Designing a minibinder against a Myxococcota plasmid stabilization protein

The target, a plasmid stabilization protein from Myxococcota: MRVVVLDEADAELTAAADWYEQEREGLGDDLLAETDRVLNAIASSPTTWPLVPGSKVVRRFLFTRFPYVAYFVIRDEHALVLAFGHTSRRPGYWRNRLK

The starting binder, 79 residues long: DILEKNVKKLLKRLESPNGQNLDTDFDILIFAQRQLAEHYGKKIVKLSKEKGENSEEFKKYYKIFEKEVKELEKLLKKQ

Predicted complex (target, then binder):
Amino acid sequence: MRVVVLDEADAELTAAADWYEQEREGLGDDLLAETDRVLNAIASSPTTWPLVPGSKVVRRFLFTRFPYVAYFVIRDEHALVLAFGHTSRRPGYWRNRLK
Amino acid sequence: DILEKNVKKLLKRLESPNGQNLDTDFDILIFAQRQLAEHYGKKIVKLSKEKGENSEEFKKYYKIFEKEVKELEKLLKKQ
């Protein structure tokens, strides 16, 4: 399964990693390392992850070390990551970037 | 570059006639499929410049690009 990350989602991830690195040296790299594990898990078993409530197509993957969620959709042989959102944000906040 | 112009023209012709209404699951699927087609469009343009259109890598990703465009066309016809 191929994983493609939307440019806006990649920007979110970069901003979060920069913020965590300022909080503690190495913490931003830890976030990026967990992101790689999350993307690999999605690629390996794309349809086993929960749907976002109210959607039949958007799935979510909750990070284990950081308060972040990956929101993604499956299209045939691809997973497209729409967002990496902080868990304090409303689950649908990323819909504004799709406009 | 002729390829870059052709890719852009093709994707522009596939814009939704109803504009960007992203409220439904179906709108999200169209958006996702368009993003995939754009991703591979950029990739084949880059490979064309770096490795040439006769390379096996270009041919592989050109085929993927065509498939993603076809899937976008299918979704747009259901709209």

The site combined a hydrophobic surface (target Val4, Leu6, Val57, Val58, Leu80, Leu82, Trp94 and Leu98) with polar and charged residues, including Arg2, Ser55, Arg75 and His78. The binder engaged it mainly through helix 2, with further contacts from the preceding loop and helix 3. All structures and binding changes described here were computed, and none was checked by experiment. Each mutant was made from, and compared with, the best design so far, called the current lead.

1. Leu22Gly and Gln33Glu together made the modelled interaction stronger, and both were carried forward. In the binder's loop, glycine gave up most of leucine's contact with target Leu98. On helix 2, glutamate turned a hydrogen bond with target Arg75 into a salt bridge. Binder Leu29 also came to rest against that arginine, and binder Phe31 against target Arg97. The new charge pair was a plausible cause, but neither substitution was tested alone.

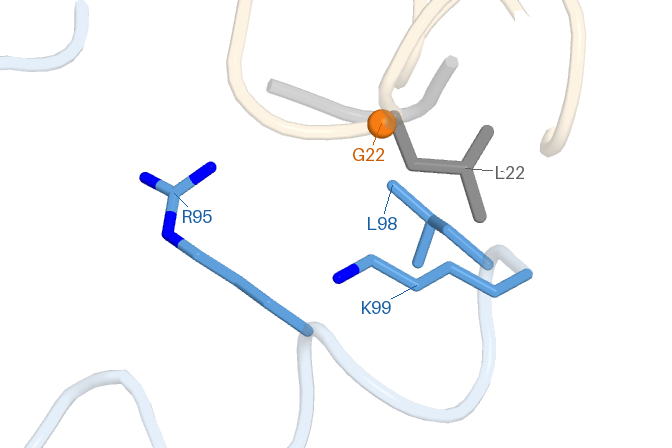
Leu22Gly with target Arg95, Leu98 and Lys99, showing the old side chain in gray, the new in orange and target residues in blue. Only one of the repeated predictions is pictured each time, with dashes for its possible hydrogen bonds; the text goes by what most predictions agree on, which may be fewer bonds.

2. With Ser48Lys and Glu68Ser, computed binding went down, and both were discarded. Position 48 on helix 2 had no lasting target contact with either residue, while the helix 3 change removed Glu68's faint contact with target His78. Binder Ile64 gained packing against target Arg2. The more positive binder may have suited this arginine-bearing site less well.

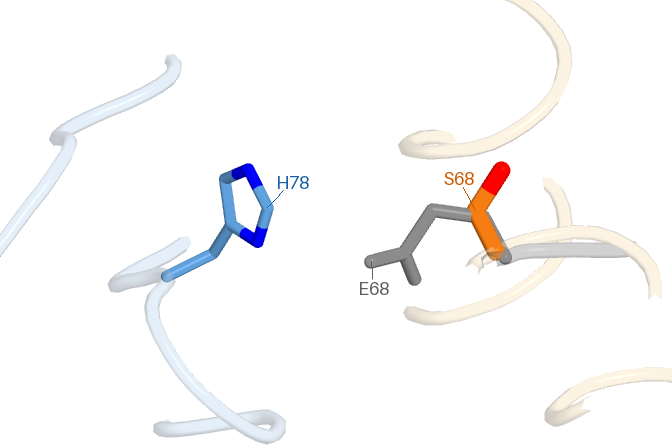
Glu68Ser with target His78.

3. Leu29Glu plus Lys78Asn was predicted to weaken binding greatly, so the current lead stayed. Leu29 on helix 2 had lain against target Val57 and Arg75, whereas Lys78 on helix 3 had made no stable contact. The mutant could not be placed reliably on the target. Suspicion fell on the lost leucine, although this pair alone could not establish that.

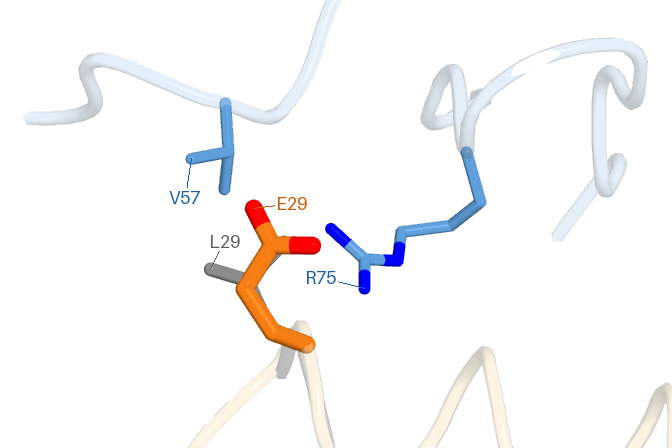
Leu29Glu laid onto the earlier design's pose, with target Val57 and Arg75.

4. Asn21Ser and Lys42Arg left computed binding about the same and were not kept. The loop serine grazed target Lys99, while the helix 2 arginine lost lysine's marginal contact with target Asp7. Both positions appeared peripheral.

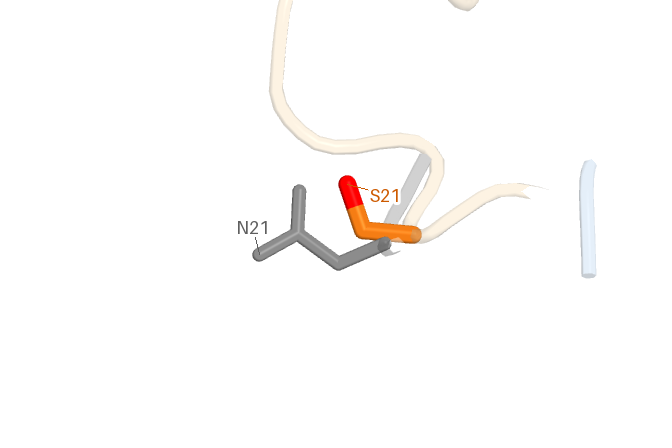
Asn21Ser, with no target residue near enough to draw.

5. Leu29Glu alone made the modelled interaction far weaker and was rejected. Again no dependable bound arrangement emerged, showing that this substitution was sufficient for the loss. A nearby target Arg75 might seem to invite an acid, but this position probably needed a nonpolar side chain to cover target Val57 and the arginine's hydrocarbon stem.

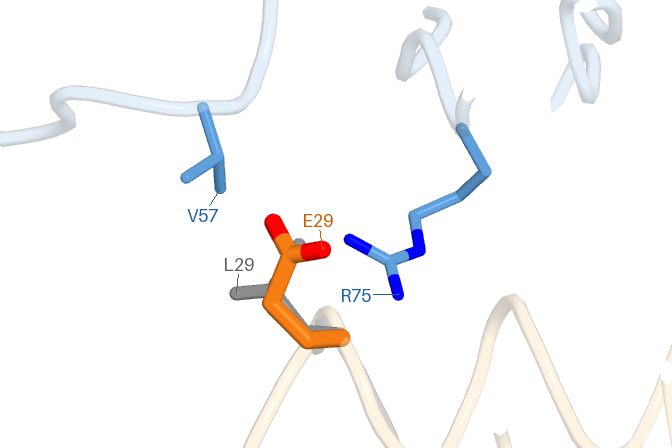
Leu29Glu superimposed on the earlier pose, beside target Val57 and Arg75.

6. Val45Ile was predicted to leave binding essentially unchanged and was dropped. Neither side chain at this helix 2 position engaged the target, so the extra carbon presumably had little to offer.

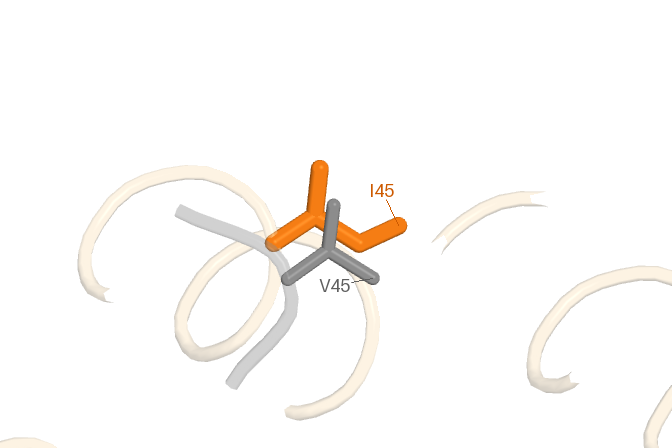
Val45Ile, with no target residue in drawing range.

7. After Phe31Lys, computed binding went down sharply, and phenylalanine was retained. From helix 2, its ring had nestled among target Leu6, Leu82, Arg97 and Leu98; lysine reached only target Leu98 and Lys99. Binder Ile28 also lost its packing on target Trp94, as did binder Leu29 on target Arg75. A flexible, charged chain seemed a poor filling for this largely hydrophobic patch.

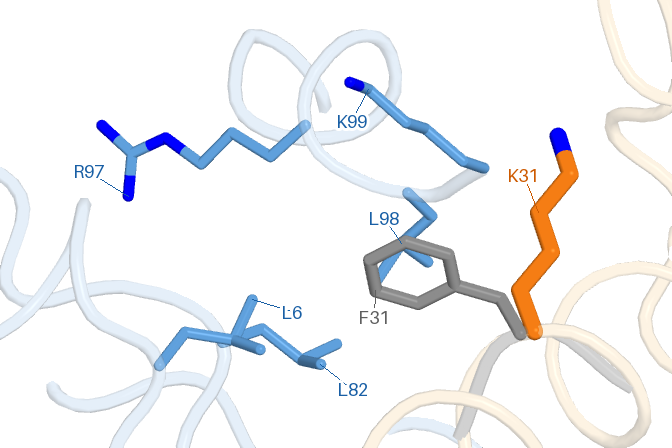
Phe31Lys among target Leu6, Leu82, Arg97, Leu98 and Lys99.

8. Lys67Ala left the modelled interaction about as strong as before and was not adopted. It removed a salt bridge from helix 3 to target Asp76, while binder Glu68 gained a hydrogen bond to target His78. Either the bridge contributed little, as is common for exposed charge pairs, or the new bond compensated.

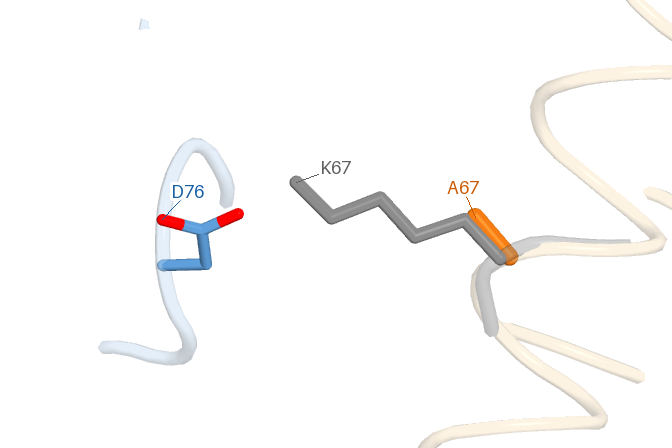
Lys67Ala with target Asp76.

9. With Ala37Val, computed binding held roughly level, and the current lead was unchanged. This helix 2 position made no persistent target contact before or after. Binder Leu29 lost its packing against target Arg75, suggesting that this particular contact was dispensable.

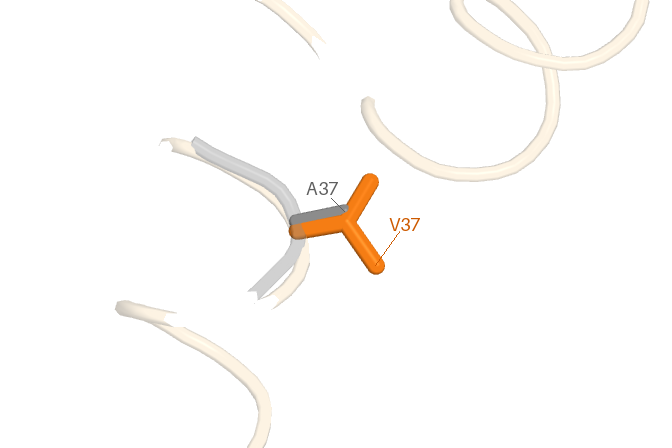
Ala37Val, with no target residue close enough to show.

10. Ala32Asp was predicted to weaken binding severely and was discarded. The small helix 2 alanine had sat in light contact with target Val73, Arg75 and Leu80, and the mutant yielded no trustworthy complex. Aspartate probably forced bulk and charge into a tight, partly nonpolar space. Light contact did not mean room to spare.

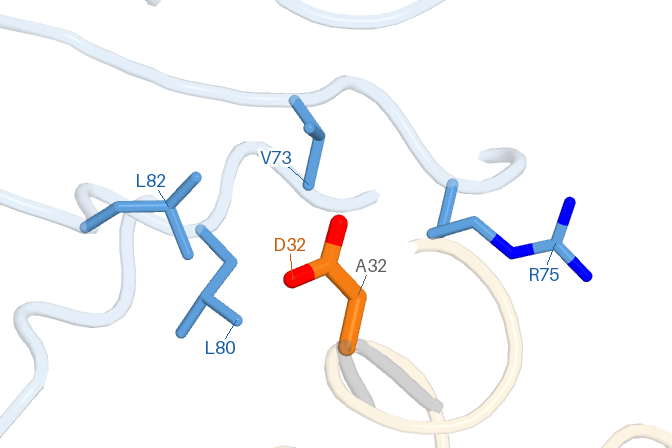
Ala32Asp laid onto the earlier pose, with target Val73, Arg75, Leu80 and Leu82.

11. Asp25Glu made the modelled interaction weaker, so aspartate stayed. Near the start of helix 2, it had hydrogen-bonded to target Ser55 and the Lys56 backbone. Glutamate kept those bonds, traded packing on target Val57 for a bond to its backbone, and added a salt bridge to target Arg95. Packing on target Arg75 passed from binder Leu29 to Ala32. The longer chain may have disturbed the fit, but the contacts did not clearly explain the decline.

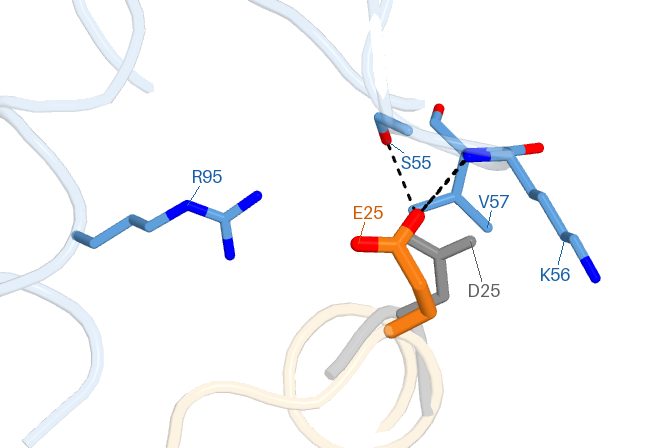
Asp25Glu with target Ser55, Lys56, Val57 and Arg95.

12. Lys60Tyr made no appreciable difference to computed binding and was not kept. The helix 3 lysine had placed a positive charge near target Arg2, which tyrosine merely brushed. Any repulsion there was apparently mild.

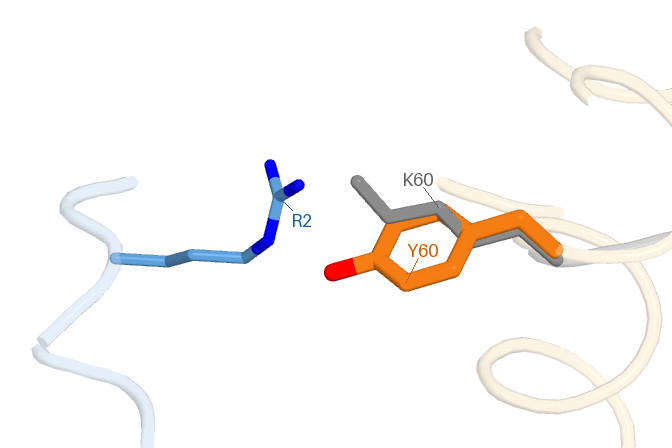
Lys60Tyr with target Arg2.

13. With Asp25Gln, the modelled interaction got much weaker, and the mutant was rejected. Its placement was too uncertain to tell what became of the bonds to target Ser55 and Lys56. Glutamine resembles glutamate in length but is neutral, so the two mutants at this position suggested that both short reach and negative charge mattered.

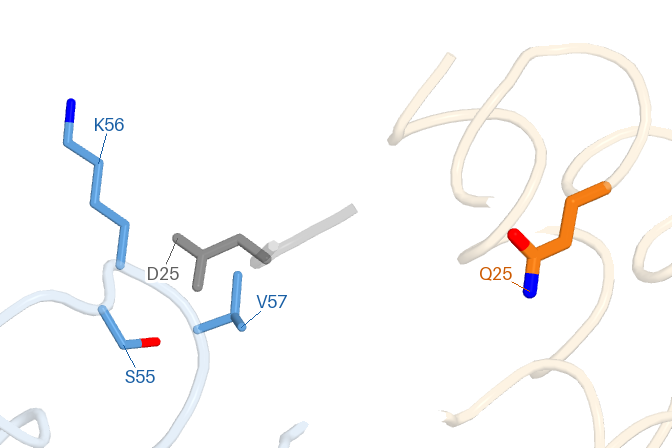
Asp25Gln overlaid on the earlier pose, with target Ser55, Lys56 and Val57.

14. Phe31Met with Gln35Phe sent computed binding far down, and neither was retained. On helix 2, Phe31 had filled the patch around target Leu82, and binder Gln35 had rested on target Leu6 and Leu80. No reliable complex was obtained. Losing one ring may have left a gap, or adding the other may have caused crowding; the effects were not separated.

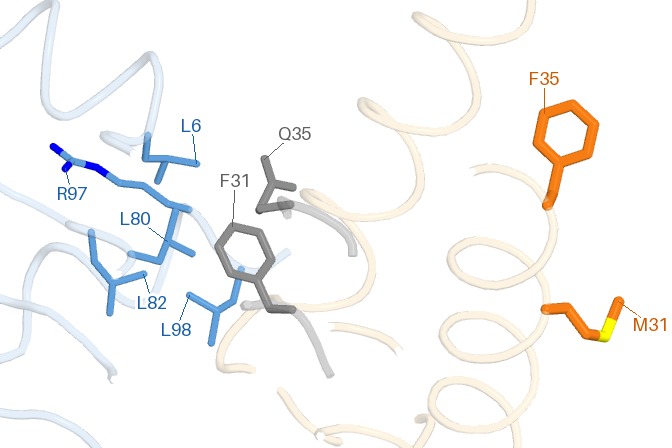
Phe31Met and Gln35Phe laid onto the earlier pose, with target Leu6, Leu80, Leu82, Arg97 and Leu98.

15. Ile2Lys and Gln20Asn were predicted to strengthen binding, and this mutant became the current lead. Position 2 on helix 1 formed no lasting target contact either way. In the loop, asparagine lightly touched target Leu98 and Lys99, where glutamine had held no contact. These small differences did not explain the gain, and neither substitution could be credited alone.

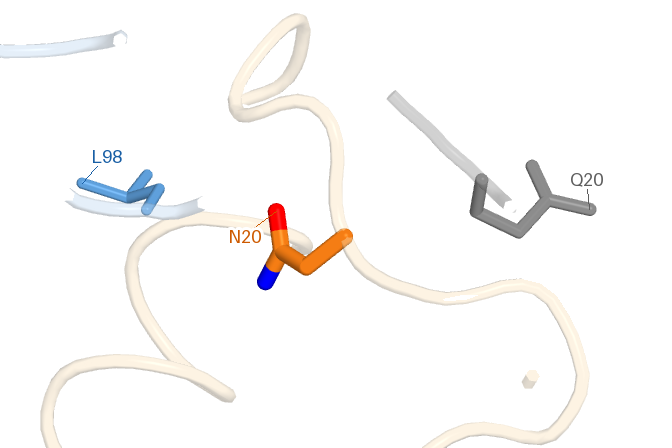
Gln20Asn with target Leu98, the old binder laid onto the new pose.

16. Asp27Met and His39Trp made the modelled interaction far weaker and were dropped. On helix 2, methionine lost aspartate's slight contact with target Leu98, while tryptophan lay against target Val4 as histidine had. Binder Tyr40 gained a hydrogen bond to target Arg2, and binder Lys42 a salt bridge to target Asp7. However, binder Gly22 lost a backbone bond to target Arg95, and binder Ile28 its packing on target Trp94. The pair may have shifted the helix, loosening its first turns.

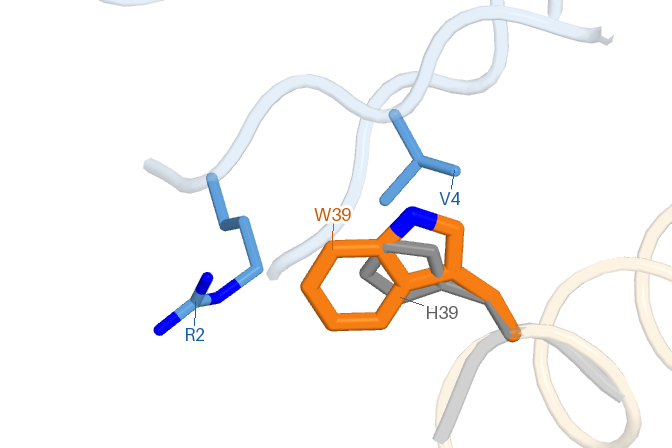
His39Trp with target Arg2 and Val4.

17. With Tyr40Thr, computed binding went up, and the substitution was kept. The helix 2 tyrosine had hydrogen-bonded to and packed against target His78, which threonine only skimmed. Meanwhile binder Leu36 gained packing on target Leu80, binder Ile64 met target Glu77, and binder Lys67 switched its salt bridge from target Asp76 to Glu77. The smaller side chain probably let helices 2 and 3 settle more favorably.

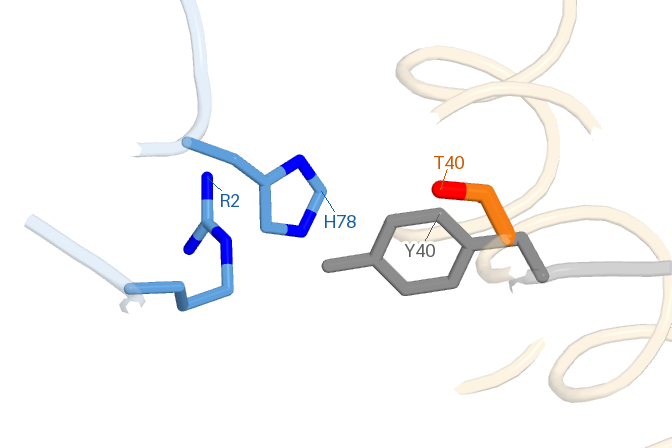
Tyr40Thr with target Arg2 and His78.

The best design overall carried Ile2Lys, Gln20Asn, Leu22Gly, Gln33Glu and Tyr40Thr, and its modelled interaction was far stronger than that of the starting binder, with a confidently predicted interface.

Its sequence: DKLEKNVKKLLKRLESPNGNNGDTDFDILIFAERQLAEHTGKKIVKLSKEKGENSEEFKKYYKIFEKEVKELEKLLKKQ

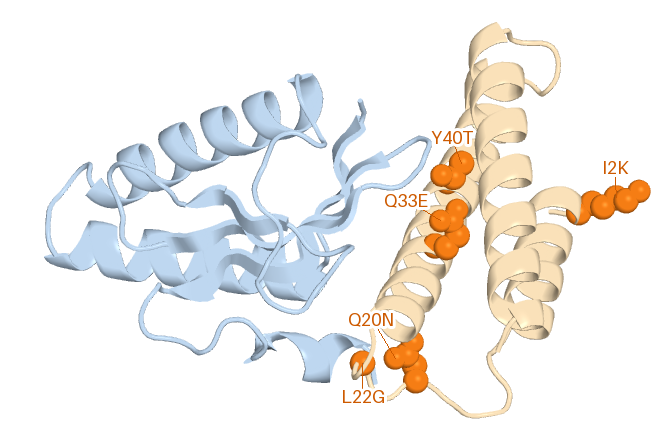
The whole final complex, with the target pale blue, the binder pale orange and side chains that differ from the start as orange spheres.

The predictions favored a binder whose helix 2 covered the target's hydrophobic surface, with nonpolar leucine at 29, aromatic phenylalanine at 31 and small alanine at 32. Binder Ile28, Gln35, Leu36 and His39 completed that face, although none was varied alone. Around it, the predictions favored a short acid at binder position 25 for the target's Ser55 loop, and threonine over bulky tyrosine at 40. Binder Glu33, paired with target Arg75, and Gly22, whose backbone bonded to target Arg95, were favored as a combination. Helix 3 added polar links from Lys67, Glu68 and Glu71 to target Glu77, His78 and Arg75, respectively, though the lysine had been replaceable in an earlier lead.

The changes to avoid, by these predictions, were charged side chains at binder positions 29, 31 and 32, and longer ones at 25, especially without the negative charge. Large aromatics at 35 and 39 also deserved caution, though each was tried only alongside another substitution.